# Substitutions in a nanobody against a Roseibium NIPSNAP family protein

The target was a NIPSNAP family protein from Roseibium.

Target sequence: MLYDHRTYTCRPGTIKKHLKLYGEHGYDVQRKHLGQPVVYGAVESGNVNSYVHIWVYKDAADRAQRRAALGADPAWQAYLTKSADAAFLVSQVNQLMLPTAFFDPSET

Starting nanobody, numbered sequentially along the chain: QVQLQESGGGLVQPGGSLRLSCAASGTIYLDDYMGWYRQAPGKERELVASIFLSGIAKYAESVEGRFTISRDNVKNTLYLQMNSLKPEDTAMYYCRDLLIPSWGQGTQVTVSS

All structures and binding effects described here were computed, not measured.

## Phe52→His

The binder's Phe52, in CDR2, rested against the target's helical Gln77 and Leu80. Evaluated with Phe52→His, the nanobody was predicted to bind far more weakly than the starting design, which remained the incumbent. No reliable bound structure emerged. The smaller, more polar histidine ring probably made a poor partner for the leucine.

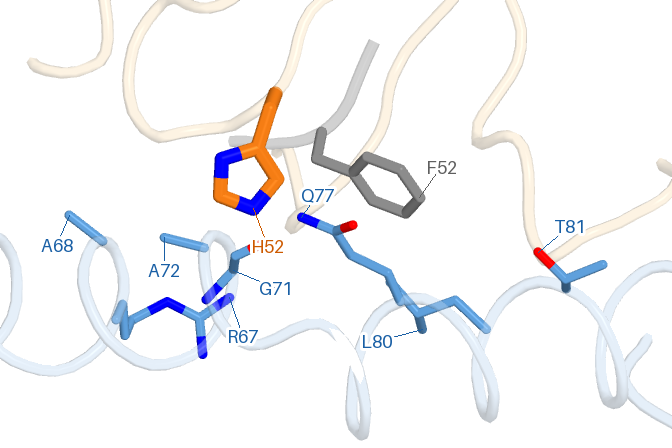
Phe52→His near target Gln77 and Leu80, with the old side chain gray, the new one orange and target residues blue. In every panel, a dashed line is a polar contact in that particular model; the text counts only contacts that most of the models share.

## Tyr29→Thr and Asp32→Glu

In CDR1, Tyr29 touched target Leu96, while Asp32 formed a salt bridge with target Arg67 and lay against Leu80. The double mutant was expected to bind more avidly and became the incumbent.

Thr29 made no lasting contact, and Glu32 hydrogen-bonded to target Trp76. The binder's Asp31 lost its salt bridges to Arg6 and Arg67, and its Leu53 left Arg67. Glutamate's extra methylene may have helped it reach the tryptophan's indole NH, although neither substitution was tested alone.

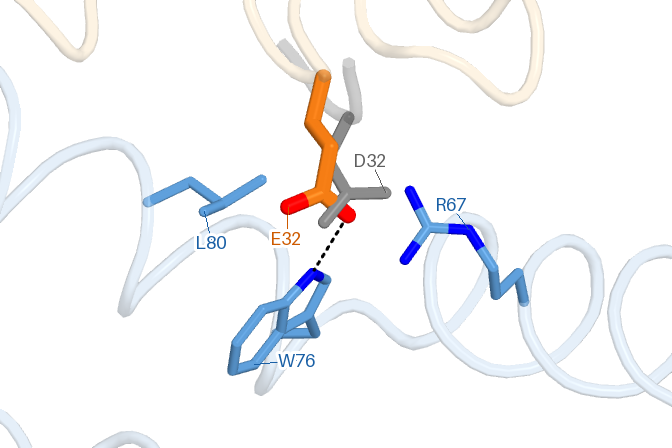
Asp32→Glu beside target Arg67, Trp76 and Leu80.

## Glu32→Val and Ser54→Gln

Glu32 held the hydrogen bond to Trp76, and CDR2's Ser54 grazed target Gly71, Ala72 and Gln77. Following both substitutions, predicted binding was severely impaired, and the incumbent stayed. The complex could not be modelled with confidence. Valine's side chain cannot accept a hydrogen bond, and glutamine may have been too long so near the helical surface.

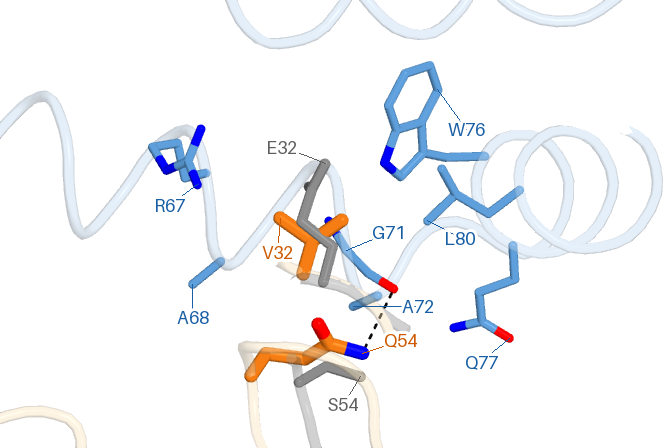
Glu32→Val and Ser54→Gln with target Gly71, Ala72, Trp76 and Gln77.

## Asp31→Thr and Tyr33→Trp

Asp31 hydrogen-bonded to Gln92 on a target strand, while Tyr33 leaned on target Leu80 and Ala84. This mutant was computed to bind much more weakly than the incumbent and was dropped. Its placement was uncertain. Losing the carboxylate or crowding the helix with a larger ring could each have been responsible.

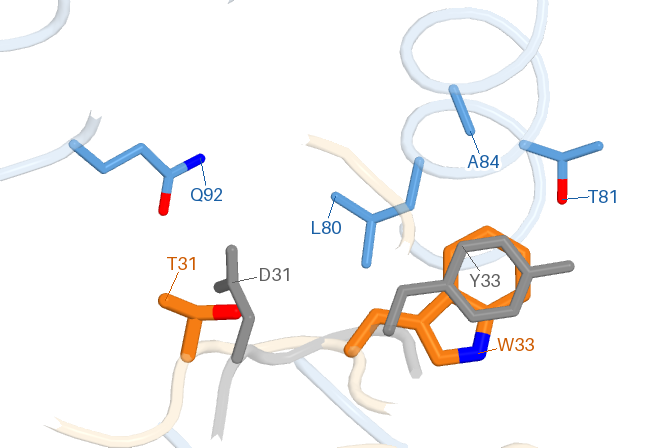
Asp31→Thr and Tyr33→Trp with target Leu80, Thr81, Ala84 and Gln92.

## Tyr33→Glu and Ile56→Arg

Tyr33 covered Leu80 and Ala84, whereas CDR2's Ile56 only brushed target Gln77. The mutant was expected to bind far less avidly than the incumbent and was set aside. It had no dependable docked arrangement. A charge against nonpolar side chains was a plausible liability at position 33, but the arginine may also have contributed.

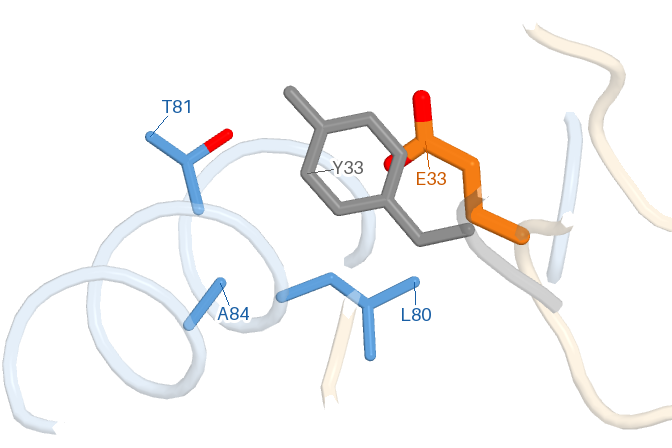
Tyr33→Glu beside target Leu80, Thr81 and Ala84.

## Leu98→Phe

The binder's Leu98, in CDR3, made only light contact with target Ala84. Following Leu98→Phe, modelled binding fell sharply, so leucine was kept. No convincing complex formed in the model. Even at this marginal contact, a rigid aromatic ring may have crowded the helix or reshaped the binder's loop.

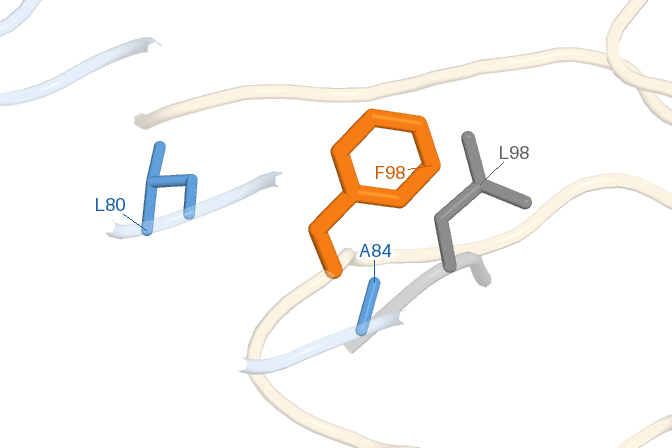
Leu98→Phe beside target Leu80 and Ala84.

## Ile28→Gly and Tyr33→Leu

CDR1's Ile28 had no persistent target contact, and Tyr33 still lay on Leu80 and Ala84. With both replaced, the nanobody was predicted to bind more strongly and took over as the incumbent.

Gly28 also stayed clear of the target. Leu33 lightly touched Leu80, Thr81 and Ala84, and the binder's Glu32 now packed against Leu80. A smaller hydrophobic side chain, a more flexible backbone, or both may have let CDR1 settle closer to the helix.

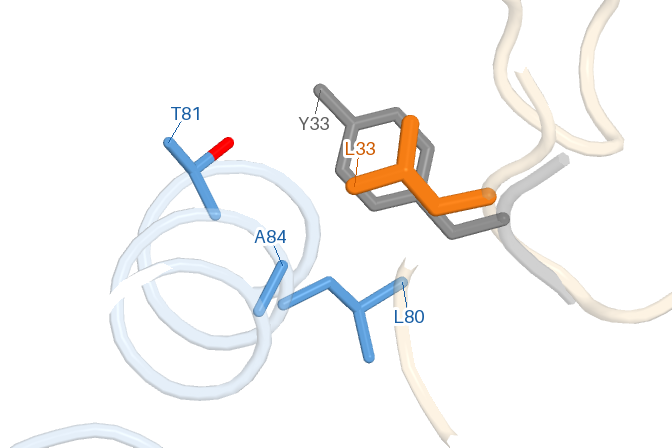
Tyr33→Leu beside target Leu80, Thr81 and Ala84.

## Leu33→Ala and Phe52→Tyr

Leu33 skimmed Leu80, Thr81 and Ala84, while Phe52 pressed on Gln77 and Leu80. The mutant was expected to bind much less avidly, leaving the incumbent in place. Its binding mode was unresolved. Alanine may have left a gap beside Leu80, and tyrosine's hydroxyl may have lacked room or a partner.

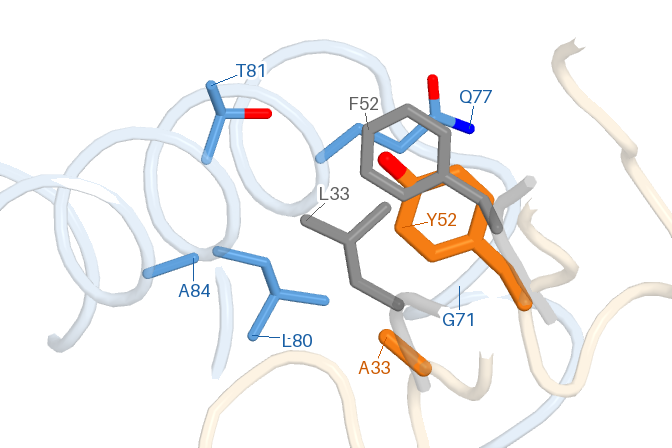
Leu33→Ala and Phe52→Tyr with target Gln77, Leu80, Thr81 and Ala84.

## Ile100→Pro and Pro101→Met

CDR3's Ile100 lay along target Leu89, Val90, Ser91 and Gln92, and Pro101 just reached Leu89. Following these substitutions, computed binding was greatly impaired, and neither was kept. The model gave no trustworthy complex. Proline at 100 restricted the backbone and removed a branched side chain, which may have spoiled the fit along the strand; methionine's share was unknown.

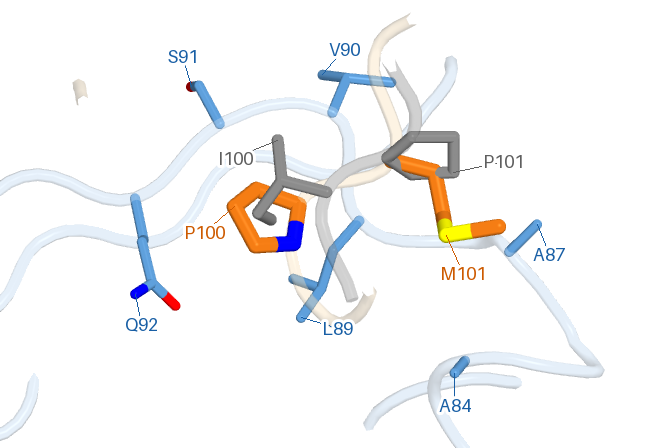
Ile100→Pro and Pro101→Met along target Leu89, Val90, Ser91 and Gln92.

## Glu32→Asp and Leu53→Ala

Glu32 bonded to Trp76 and packed against Leu80, while CDR2's Leu53 no longer touched the target consistently. This mutant was predicted to bind far more weakly than the incumbent and was discarded.

Asp32 regained the Arg67 salt bridge and kept the Leu80 contact, but lost Trp76. Ala53 remained out of contact. As in the earlier exchange at 32, the favored design had glutamate, suggesting that reaching Trp76 mattered more than pairing charges. Both comparisons, however, included a second substitution.

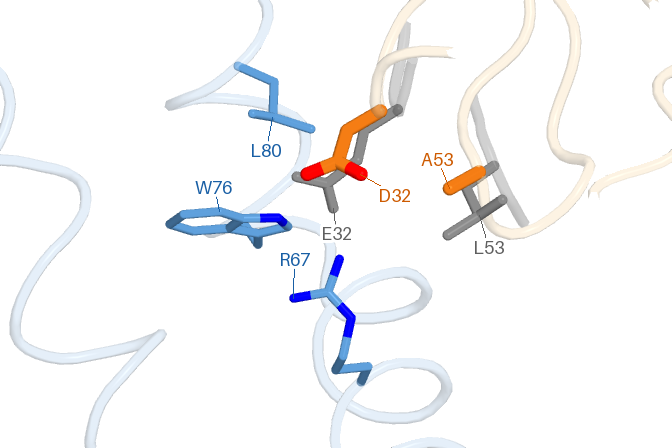
Glu32→Asp and Leu53→Ala with target Arg67, Trp76 and Leu80.

## Asp31→Ser and Leu98→Asp

Asp31 hydrogen-bonded to Gln92, and Leu98 grazed Ala84. The mutant was expected to bind far less avidly than the incumbent and was not carried forward.

Ser31 merely brushed Gln92, while Asp98 still touched Ala84 lightly. The binder's Ser54 lost a hydrogen bond it had by then formed to target Gln77 and packed against Gly71 instead. The missing hydrogen bonds, or a charge beside nonpolar Ala84, could have explained the decline.

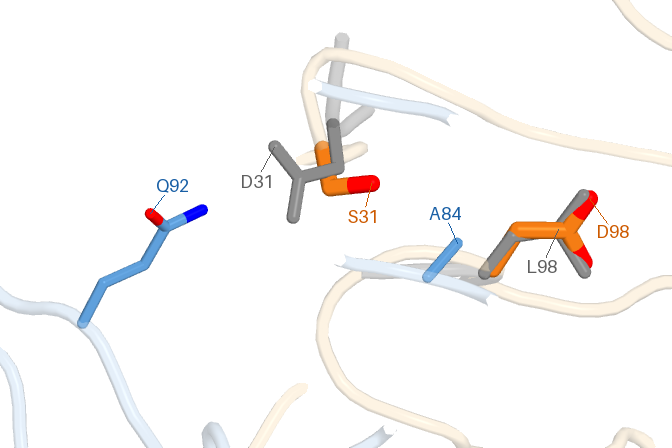
Asp31→Ser and Leu98→Asp with target Ala84 and Gln92.

## Phe52→Met and Ile56→Asn

Phe52 spanned Gln77 and Leu80, and Ile56 sat at the edge of Gln77. Following both substitutions, predicted binding dropped steeply, and the incumbent stood. Met52 retained Gln77 but lost Leu80, while Asn56 gained a hydrogen bond to Gln77. That bond apparently could not replace the ring's hydrophobic packing.

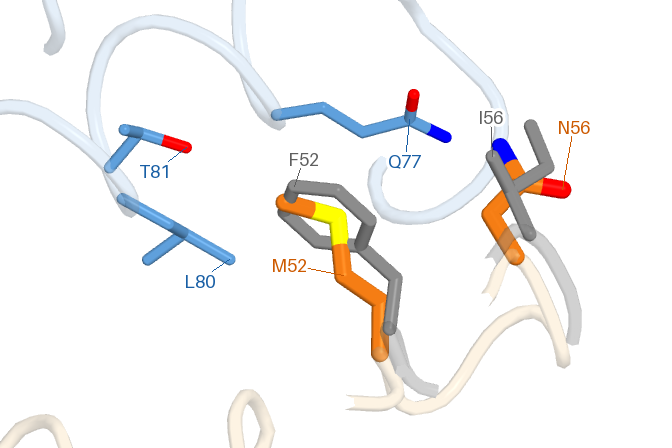
Phe52→Met and Ile56→Asn beside target Gln77, Leu80 and Thr81.

## Asp31→Pro and Phe52→Arg

Asp31 linked CDR1 to Gln92, and Phe52 seated CDR2 on Gln77 and Leu80. With both exchanged, the nanobody was computed to bind much more weakly, so the incumbent was retained. The mutant could not be placed reliably. Proline removed a hydrogen-bonding side chain and arginine put a charge at a hydrophobic contact, either of which might have sufficed.

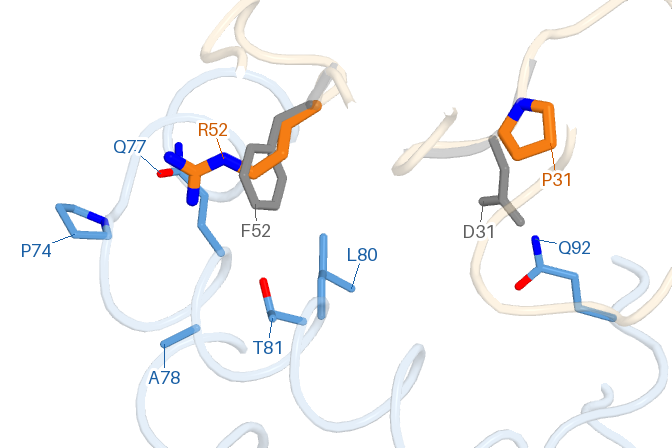
Asp31→Pro and Phe52→Arg, laid onto the earlier design's pose, with target Gln77, Leu80 and Gln92.

## Phe52→His with the altered CDR1

Phe52 still contacted Gln77 and Leu80, now in a binder carrying Gly28, Thr29, Glu32 and Leu33. The Phe52→His mutant was expected to bind far less avidly than the incumbent and was rejected. Again no credible complex emerged, suggesting that the need for a nonpolar ring had persisted through the CDR1 changes.

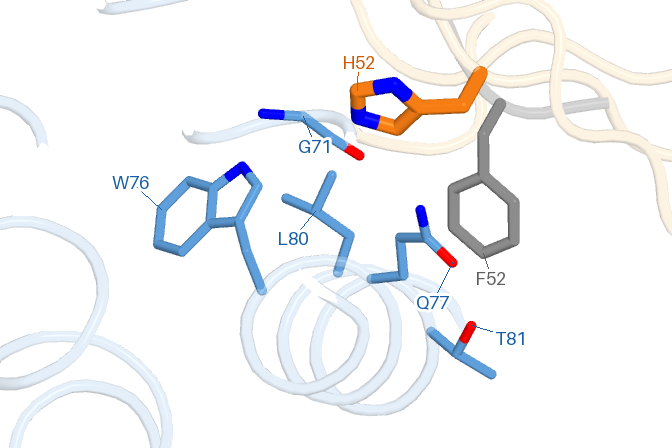
Phe52→His beside target Trp76, Gln77, Leu80 and Thr81.

## Pro101→Gly

Pro101 made glancing contact with Leu89, in a target loop. Following Pro101→Gly, the complex showed improved predicted binding, and this mutant became the incumbent.

Gly101 had no regular target contact, and the binder's Ile100 lost its packing against Leu89. The contacts therefore did not explain the gain. Removing proline's backbone constraint may have allowed CDR3 to relax.

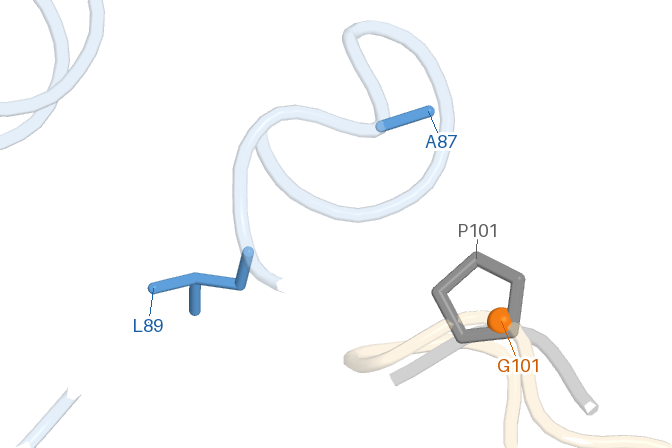
Pro101→Gly near target Ala87 and Leu89.

## Leu33→Ala and Leu98→Val

Both leucines lightly touched Ala84, and Leu33 also reached Leu80 and Thr81. This mutant was predicted to bind far more weakly, and the incumbent was kept. No well-defined complex was obtained. Shortening both side chains may have hollowed out the packing beside the helix or loosened the loops that held it.

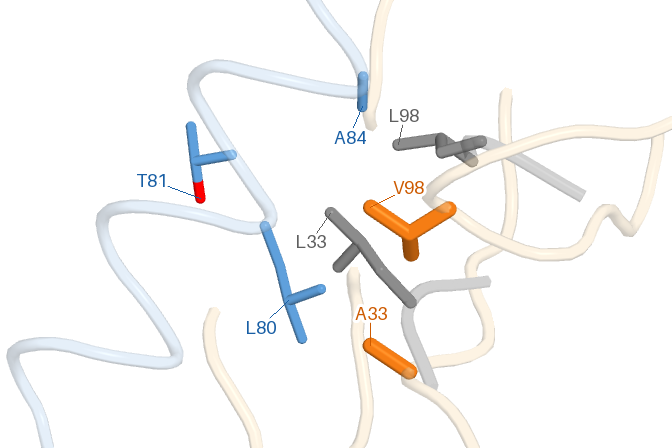
Leu33→Ala and Leu98→Val beside target Leu80, Thr81 and Ala84.

## The resulting design

The best design carried Ile28→Gly, Tyr29→Thr, Asp32→Glu, Tyr33→Leu and Pro101→Gly. It was predicted to bind far better than the starting nanobody, with a confidently modelled interface.

Final sequence: QVQLQESGGGLVQPGGSLRLSCAASGTGTLDELMGWYRQAPGKERELVASIFLSGIAKYAESVEGRFTISRDNVKNTLYLQMNSLKPEDTAMYYCRDLLIGSWGQGTQVTVSS

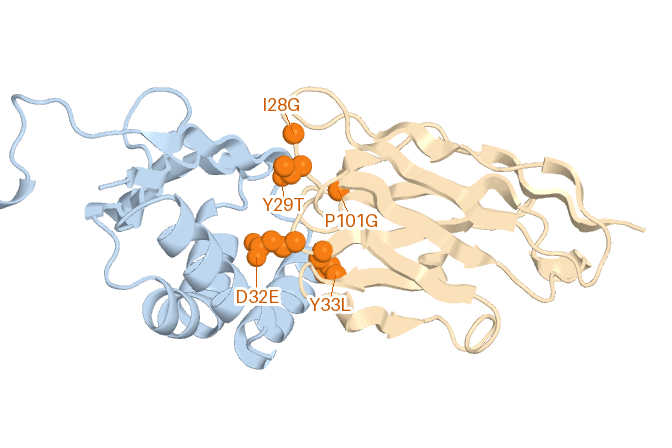
The whole final complex, with the target pale blue, the binder pale orange and side chains that differ from the start as orange spheres.

## What this target wants from a binder

The predictions favored hydrophobic cover of the target's helix around Leu80. The binder's Phe52 packed on Gln77 and Leu80, and its Leu99 on Leu80 and Ala84, while Ile100 extended the interface along Val90, Ser91 and Gln92. Phenylalanine at 52 had the firmest support: histidine alone was strongly disfavored, as were pairs containing tyrosine, methionine or arginine there. Leu99 was never varied.

Around this core, the favored polar side chains were Asp31 for target Gln92, the longer acid Glu32 for Trp76, and the small Ser54 for Gln77. Salt bridges to Arg67 appeared dispensable.

At the edges, the models preferred medium-sized nonpolar leucines at binder positions 33 and 98, and flexible glycine at 101. Gly28 and Thr29 were kept, but their individual value was unknown. The predictions argued against phenylalanine at 98 and, from paired substitutions only, against charged or shortened side chains at 33 and 98, tryptophan at 33, and proline at 31 or 100.